# Antibody Fv designs against a Burkholderiaceae glutaredoxin family protein

The target was a glutaredoxin family protein from Burkholderiaceae: MKNAAAAAAPLLTLYSRAWCHLCEEMLTELEPLVRAFGARVEVVDVDADPALVECYDELVPVLVYEGVELSRYRLDAERVRAALATRAA

The starting Fv, numbered sequentially along each chain, was: VH: QVQLVQSGSELKKPGASVKVSCKASGYTFTTYSIHWVRQAPGQGLEWMGWISTITGKPTYADDFKGRFVFSLDTSVSTAYLQISSLKAEDTAVYYCARDPMKPGGKEYWGQGTLVTVSS VL: DIVMTQSPLSLPVTPGEPASISCKSSQSLLDKYFGIIKLAWYLQKPGQSPQLLIYWVSNRASGVPDRFSGSGSGTDFTLKISRVEAEDVGVYYCKQDLGLYAFGQGTKLEIK

Modelled complex:
């Protein structure tokens, strides 16, 4: 039995911009998956950090989980489900 | 220089179809989404929706779900608005517009295409 | 659905005098993820496509003269022109960018 008090909710990171309809669409599509797995989403403004602007250029949204890119531009729901169902070993 | 050039005016009868084109130049077409905006004569602006040039997926405002179809041909950097089963109330100027890269940045609008639907 | 309501719909002004246009939203325009209020103002001059004036309530778009200013809180927003010039003639729209976009009805500014 895993210690539930030590297990933090899975955290998905969405690299985004304030002015981005694709980003809003991905976030909307992500919400039911987040709810189903008890996960959380952190939305990161790439324009607030020059290193993130360089890394992501103009090409957002990008969804990352535990350092691995799960989706870009359009949500890959199957890949997100697989990642959230599998605890990081 | 960035330009959006729309097809010419159209005169149509009720029940016909029309396809308005919006040809983009001066930038990488798949980097920016295309919006469609309607303005009936003497009336205000109505946002109709947008299409992602990366994914090809359209999003429509509620009043424009049905007879209005957004599409793309990325090989010629062109977005299309097709309106089927035209009605007199579809008479309007239709604009395409490109998403800005950043807030407050330059917005690019087509010159507008007048579609007139009359018996 | 967020409804944007402008007043007045017609605004005759004397050159050199101030002008003020009101816009109300049916709900908050706050983007909770970015902490910004997604309200913009556009001007459509006669015979032209619309152009952005103000974004995020109070930020002037590039090239917009400083006689244009925006303000607001909650669901009430205002565009002000400190001294109207002949080139300011046209229709002013507020627009919300939270969710599916929506424009206000427009305010026609005319020189009297």
């Amino acid at each position: 039995m895993k210690n539930a008090a030590a297990a933090a909710a899975p955290l998905l990171t969405l690299y985004s911009r304030a002015w981005c309809h694709l980003c809003e669409e991905m976030l909307t599509e992500l919400e039911p998956l987040v709810r189903a797995f008890g996960a959380r989403v952190e939305v990161v403004d790439v324009d607030a950090d020059p290193a993130l602007v360089e890394c992501y250029d103009e090409l957002v949204p990008v969804l990352v989980y535990e350092g691995v890119e799960l989706s870009r531009y359009r949500l890959d729901a199957e890949r997100v489900r697989a990642a959230l169902a599998t605890r990081a070993a | 220089q960035v330009q959006l050039v729309q097809s010419g005016s159209e005169l149509k009868k009720p029940g016909a179809s029309v396809k308005v084109s919006c040809k983009a130049s001066g930038y990488t077409f798949t980097t920016y989404s295309i919006h469609w905006v309607r303005q009936a004569p003497g009336q205000g602006l109505e946002w109709m929706g947008w299409i992602s040039t990366i994914t090809g997926k359209p999003t429509y405002a509620d009043d424009f779900k049905g007879r209005f179809v957004f599409s793309l041909d990325t090989s010629v950097s062109t977005a299309y608005l097709q309106i089927s089963s035209l009605k007199a109330e579809d008479t309007a100027v239709y604009y395409c517009a490109r998403d800005p890269m950043k807030p407050g940045g330059k917005e690019y609008w087509g010159q507008g295409t007048l579609v007139t639907v009359s018996s | 659905d967020i409804v944007m309501t402008q007043s007045p719909l017609s605004l005759p002004v004397t050159p050199g005098e101030p002008a003020s246009i009101s816009c109300k939203s049916s709900q908050s325009l706050l983007d909770k993820y970015f902490g910004i209020i997604k309200l913009a103002w556009y001007l459509q001059k006669p015979g032209q496509s619309p152009q952005l004036l103000i974004y995020w309530v109070s930020n002037r778009a590039s090239g917009v003269p400083d006689r244009f200013s925006g303000s607001g809180s909650g669901t009430d927003f205002t565009l002000k022109i400190s001294r109207v010039e002949a080139e300011d003639v046209g229709v002013y729209y507020c627009k919300q960018d939270l969710g599916l976009y929506a424009f206000g009805q427009g305010t026609k500014l005319e020189i009297k």

All structures and changes in binding described here were predicted by computation, and none was measured.

## Heavy Met101 to Trp

Set against the starting sequence, the heavy Met101 to Trp design was predicted to bind far more weakly. The methionine, in CDR-H3, had rested against target Glu58. The variant could not be placed reliably on the target, so its contacts offered no explanation. The starting Fv remained the parent sequence.

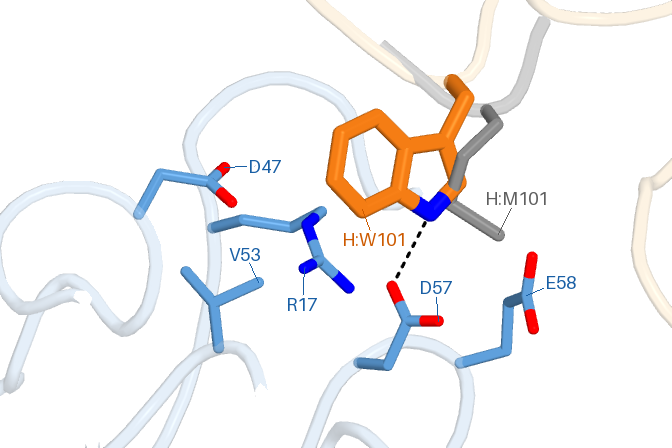
Heavy Met101 to Trp, with the old side chain in gray, the new one in orange, and target residues including Arg17, Asp57 and Glu58 in blue. The close-ups each come from a single predicted structure, whose polar contacts are dashed; the discussion ignores those that don't recur across predictions.

## Heavy Asp99 to Glu and Met101 to Trp

With heavy Asp99 to Glu and heavy Met101 to Trp together, the modelled complex seemed more loosely bound than that of the parent sequence. Heavy Asp99, also in CDR-H3, had made no consistent target contact, and glutamate kept its charge on a longer side chain. The loss was milder than with tryptophan alone, but no dependable structure emerged to show why. Neither swap was kept.

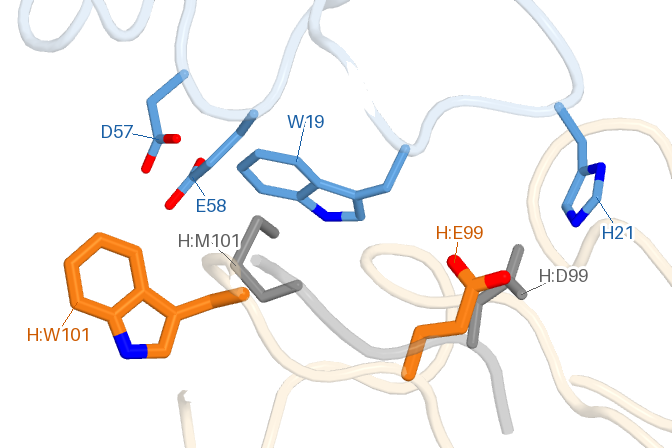
Heavy Asp99 to Glu and Met101 to Trp, with target Trp19, His21, Asp57 and Glu58.

## Heavy Ser52 to Val and Ile54 to Tyr

Next came two CDR-H2 swaps, heavy Ser52 to Val and heavy Ile54 to Tyr. They helped predicted binding. The serine had only grazed target Leu22, whereas valine sat against target His21, Leu22 and Glu25. Tyrosine kept the isoleucine's contact with target Tyr73 and also reached Leu22.

Elsewhere, heavy Thr55 gained a hydrogen bond to target Glu25, and heavy Pro103 met target Asp47. Two salt bridges were lost, from heavy Lys57 to target Glu29 and from light Lys38 to target Glu24. Better nonpolar coverage of the target helix around Leu22 plausibly outweighed them, although neither swap could be credited alone. Both entered the parent sequence.

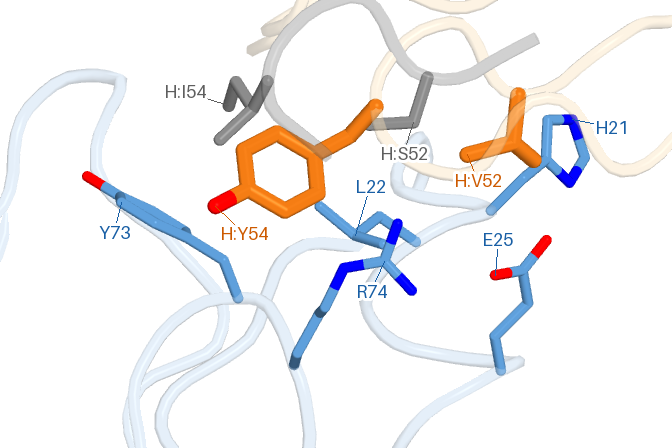
Heavy Ser52 to Val and Ile54 to Tyr, with target His21, Leu22, Glu25 and Tyr73.

## Heavy Val52 to Ser and Tyr54 to Leu

Heavy Val52 to Ser with heavy Tyr54 to Leu was expected to be strongly detrimental to binding relative to the parent sequence. The pair replaced two side chains that had covered target Leu22, one with a small polar group and the other with a shorter, nonaromatic one. Lost packing on the helix was a reasonable inference, but the variant's position was too uncertain to confirm it. The swaps were dropped.

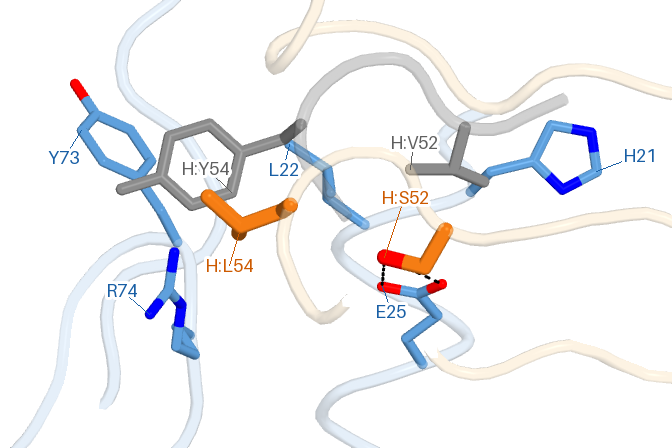
Heavy Val52 to Ser and Tyr54 to Leu, with target His21, Leu22, Glu25 and Tyr73.

## Heavy Tyr54 to Ile and Lys57 to Gln

The design carrying heavy Tyr54 to Ile and heavy Lys57 to Gln was compared with the parent sequence, and its computed binding was far inferior. The tyrosine had spanned target Leu22 and Tyr73, while the lysine had lain against target Glu25. No reliable complex was obtained. Losing the ring, or a positive charge beside an acidic helix, could each have mattered, and the parent sequence kept both.

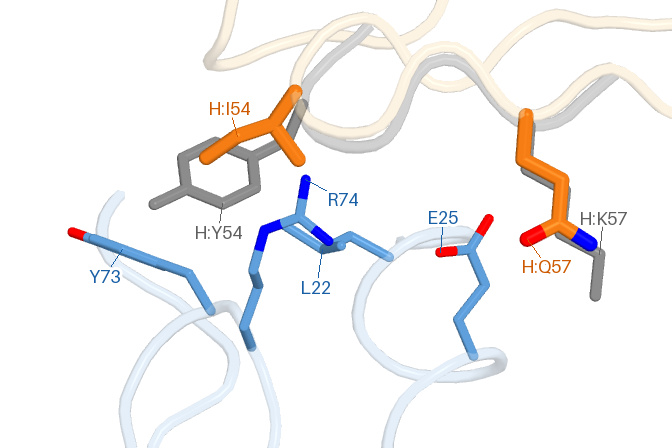
Heavy Tyr54 to Ile and Lys57 to Gln, overlaid on the parent structure, with target Leu22, Glu25 and Tyr73.

## Heavy Asp99 to Lys

With heavy Asp99 to Lys, the predicted complex seemed much more loosely bound. In the current parent sequence, the aspartate had touched target Trp19. A long, positively charged side chain may have disturbed CDR-H3 near that ring, though the variant gave no trustworthy structure to check. The swap was discarded.

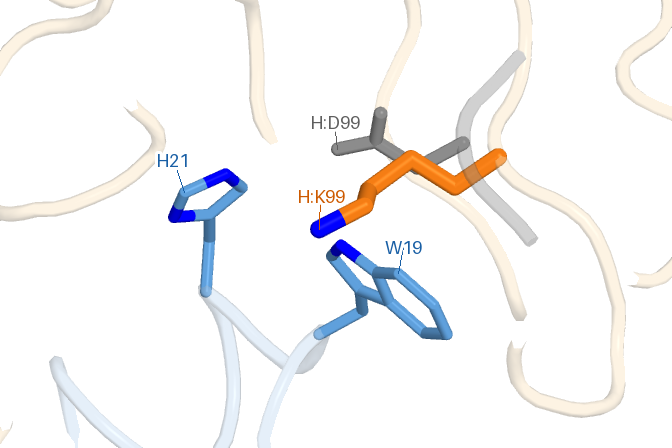
Heavy Asp99 to Lys, overlaid on the parent structure, with target Trp19 and His21.

## Heavy Met101 to Gln and light Phe34 to Met

The following design combined heavy Met101 to Gln with light Phe34 to Met. It hurt predicted binding. Heavy Met101 had by now settled against target Arg17, whereas glutamine only brushed target Arg17, Asp47, Asp57 and Glu58. In CDR-L1, light Phe34 had covered target Ser16, Arg17, Ala18, Val43 and Asp45, of which methionine retained only Asp45.

Light Trp56 also lost contact with target Trp19, while heavy Ser33 gained a hydrogen bond to target His21. A flexible chain probably covered the target's strands less well than a flat ring, but packing thinned at both swapped sites, so either could have been responsible. Neither was retained.

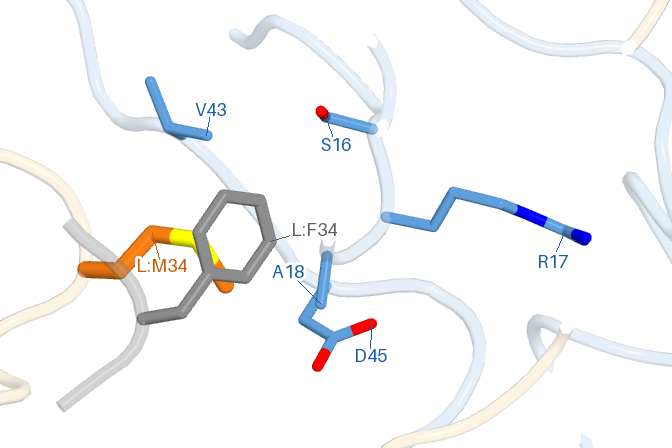
Light Phe34 to Met, with target Ser16, Arg17, Ala18, Val43 and Asp45.

## Heavy Thr55 to Tyr

Relative to the parent sequence, heavy Thr55 to Tyr was predicted to be highly detrimental to binding. This CDR-H2 threonine had hydrogen-bonded to target Glu25 and fitted against both Glu25 and Arg74. Tyrosine also carries a hydroxyl, but at the far end of a large ring, so it probably could not make the same bond in that space. Its own contacts could not be established, and threonine stayed.

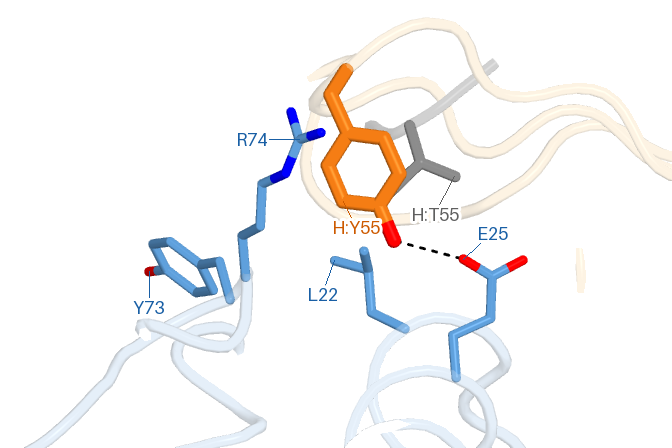
Heavy Thr55 to Tyr, with target Leu22, Glu25, Tyr73 and Arg74.

## Heavy Val52 to Ser and light Tyr101 to Pro

When heavy Val52 to Ser and light Tyr101 to Pro were set against the parent sequence, modelled binding was much poorer. Both original residues had contacted target His21, and the CDR-L3 tyrosine had also hydrogen-bonded to it. The swaps presumably loosened the hold on that histidine from both chains, and proline may have altered the loop's backbone. No convincing placement emerged to separate these effects, and both swaps were set aside.

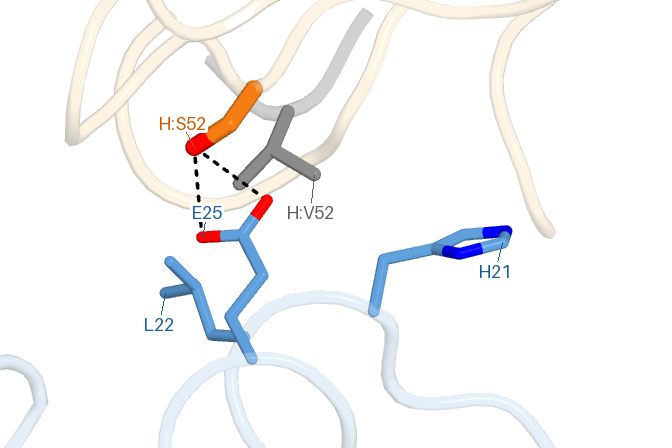
Heavy Val52 to Ser, with target His21, Leu22 and Glu25.

## Light Phe34 to Ala and Tyr55 to Phe

With light Phe34 to Ala and light Tyr55 to Phe, the computed complex seemed far less tightly bound. Alanine removed the ring that had covered target Ser16 through Ala18, Val43 and Asp45. Light Tyr55, a framework residue lying against target Trp19, lost only its hydroxyl. The alanine was chemically the more drastic change, but neither swap was tested alone and the variant's arrangement was uncertain. The parent sequence stood.

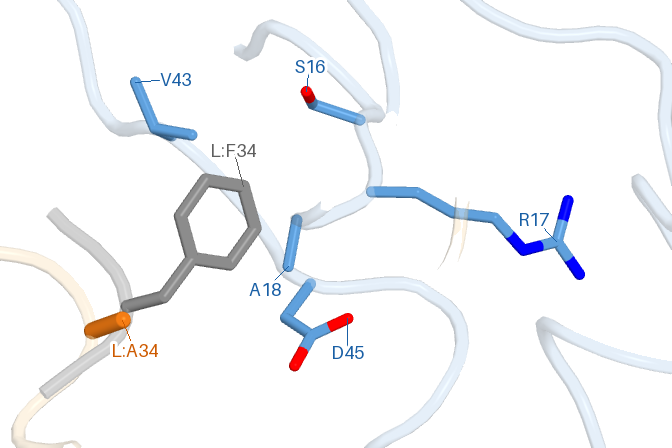
Light Phe34 to Ala, overlaid on the parent structure, with target Ser16, Arg17, Ala18, Val43 and Asp45.

## Heavy Pro100 to Ile

Then came heavy Pro100 to Ile, in CDR-H3. It improved predicted binding. Both side chains lay against target Trp19, and the visible gain was a salt bridge from heavy Lys102 to target Glu58. Isoleucine may have preserved the hydrophobic contact while freeing the backbone from proline's ring, letting the loop adjust. It joined the parent sequence.

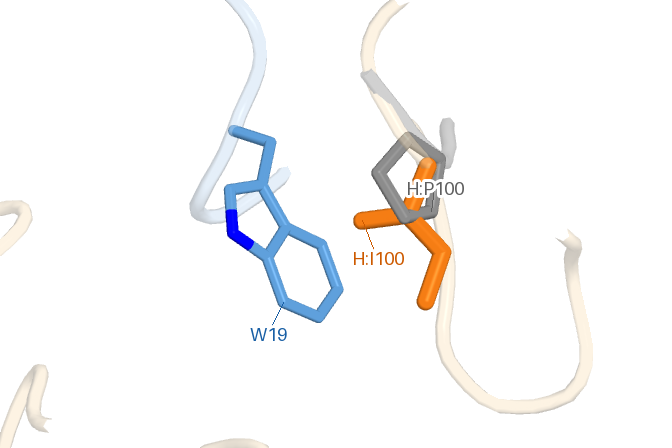
Heavy Pro100 to Ile, with target Trp19.

## Heavy Met101 to Glu

Heavy Met101 to Glu was expected to be roughly neutral for binding. Methionine had leaned on target Arg17, while glutamate made only glancing contact with target Arg17, Trp19 and Asp47 and formed no salt bridge with the arginine. Heavy Lys102 lost both its contact with target Arg17 and its salt bridge to Glu58. The contacts did not explain why these losses cost so little. Methionine remained in the parent sequence.

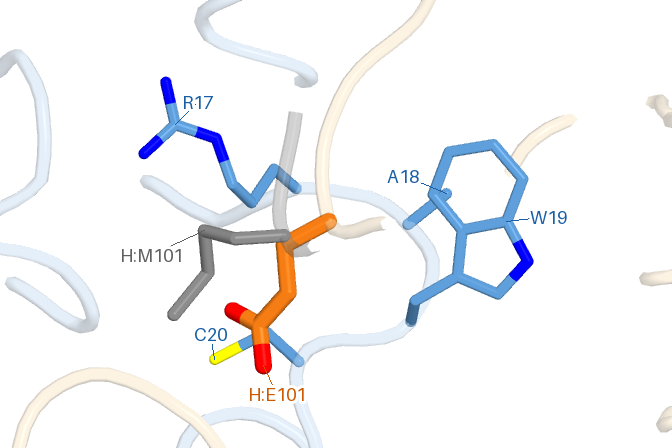
Heavy Met101 to Glu, with target Arg17, Ala18, Trp19 and Cys20.

## Heavy Met101 to Trp and light Tyr33 to Asn

Compared with the parent sequence, the design with heavy Met101 to Trp and light Tyr33 to Asn showed superior predicted binding. Where methionine had met only target Arg17, tryptophan spread across target Arg17, Cys20, Glu58 and Val60 and added a backbone hydrogen bond to Arg17. In CDR-L1, asparagine kept the tyrosine's contact with target Val43 but gave up Leu27. Heavy Lys102 again lost its contacts with target Arg17 and Glu58.

The broad indole ring plausibly suited this mostly loop-built surface. Yet the same tryptophan had fared badly in the starting Fv, so its fit apparently depended on the intervening heavy chain swaps, on light Asn33, or on both. The two swaps were carried forward together.

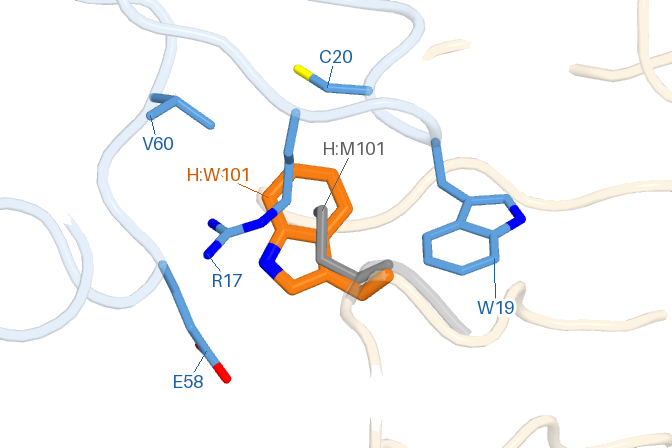
Heavy Met101 to Trp, with target Arg17, Trp19, Cys20, Glu58 and Val60.

## Heavy Val52 to Tyr

With heavy Val52 to Tyr, the modelled complex seemed much more loosely bound. Tyrosine touched the same target residues as valine: His21, Leu22 and Glu25. However, heavy Thr55 lost its hydrogen bond to target Glu25, and heavy Trp101 lost contact with target Glu58.

Heavy His35 gained contact with target His21, and salt bridges formed from heavy Lys57 to target Glu25 and from light Lys38 to target Glu24, but these did not compensate. The larger ring may have shifted the Fv against the helix. Valine was kept.

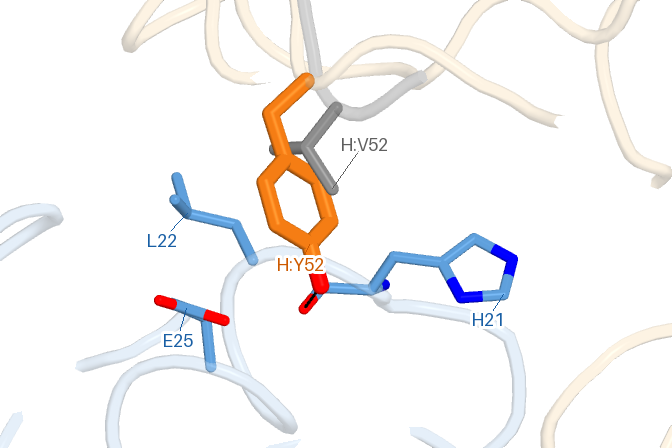
Heavy Val52 to Tyr, with target His21, Leu22 and Glu25.

## Heavy Asp99 to Leu

Another design carried heavy Asp99 to Leu. It left predicted binding about the same. Aspartate had only skimmed target Trp19, and leucine made no lasting target contact. Light Lys38 gained packing against target Ala18, and light Asp97 gained a hydrogen bond to target Trp19. Meanwhile, heavy Trp101 lost its backbone hydrogen bond to target Arg17, and heavy Pro103 parted from target Trp19. These changes seemed to cancel, suggesting that the negative charge was dispensable here. The swap was not adopted.

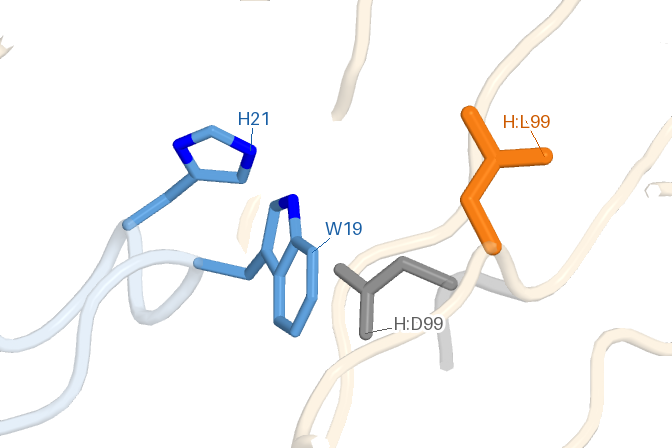
Heavy Asp99 to Leu, with target Trp19 and His21.

## The resulting sequence

The best design came from the step combining heavy Met101 to Trp with light Tyr33 to Asn, and it also carried heavy Ser52 to Val, Ile54 to Tyr and Pro100 to Ile. Its interface was modelled with confidence, and it was predicted to bind far better than the starting Fv.

Its sequence was: VH: QVQLVQSGSELKKPGASVKVSCKASGYTFTTYSIHWVRQAPGQGLEWMGWIVTYTGKPTYADDFKGRFVFSLDTSVSTAYLQISSLKAEDTAVYYCARDIWKPGGKEYWGQGTLVTVSS VL: DIVMTQSPLSLPVTPGEPASISCKSSQSLLDKNFGIIKLAWYLQKPGQSPQLLIYWVSNRASGVPDRFSGSGSGTDFTLKISRVEAEDVGVYYCKQDLGLYAFGQGTKLEIK

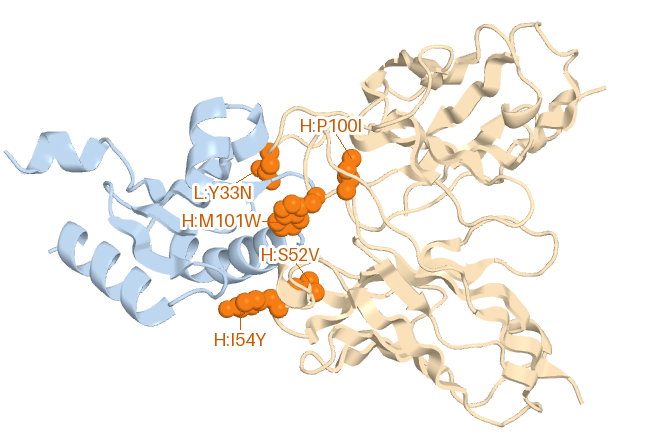
The final complex, with the target in pale blue, the Fv in pale orange, and side chains that differ from the start as orange spheres.

## What the predictions favored

Around target His21, Leu22 and Glu25, the predictions favored a compact hydrophobic residue at heavy 52, paired with an aromatic at heavy 54 that also reached target Tyr73 and Arg74. Hydrogen bonds from the small heavy Thr55 to target Glu25 and from light Tyr101 to target His21 completed this patch.

Target Trp19 was best served by nonpolar and aromatic neighbors: heavy Ile100 and Pro103, and light Tyr55 and Trp56. Broad rings covered the surfaces around target Arg17, with light Phe34 extending toward target Val43 and Asp45, and heavy Trp101 toward target Glu58 and Val60. That tryptophan was favored only alongside the other retained swaps.

The clearest things to avoid were bulky tyrosine at heavy 52 or 55 and lysine at heavy 99. Designs that removed the ring at heavy 54, light 34 or light 101 also lost ground, although each carried a second swap. Individual salt bridges were a poor guide to the outcome, and the predictions more often favored close packing by side chains sized to their sites.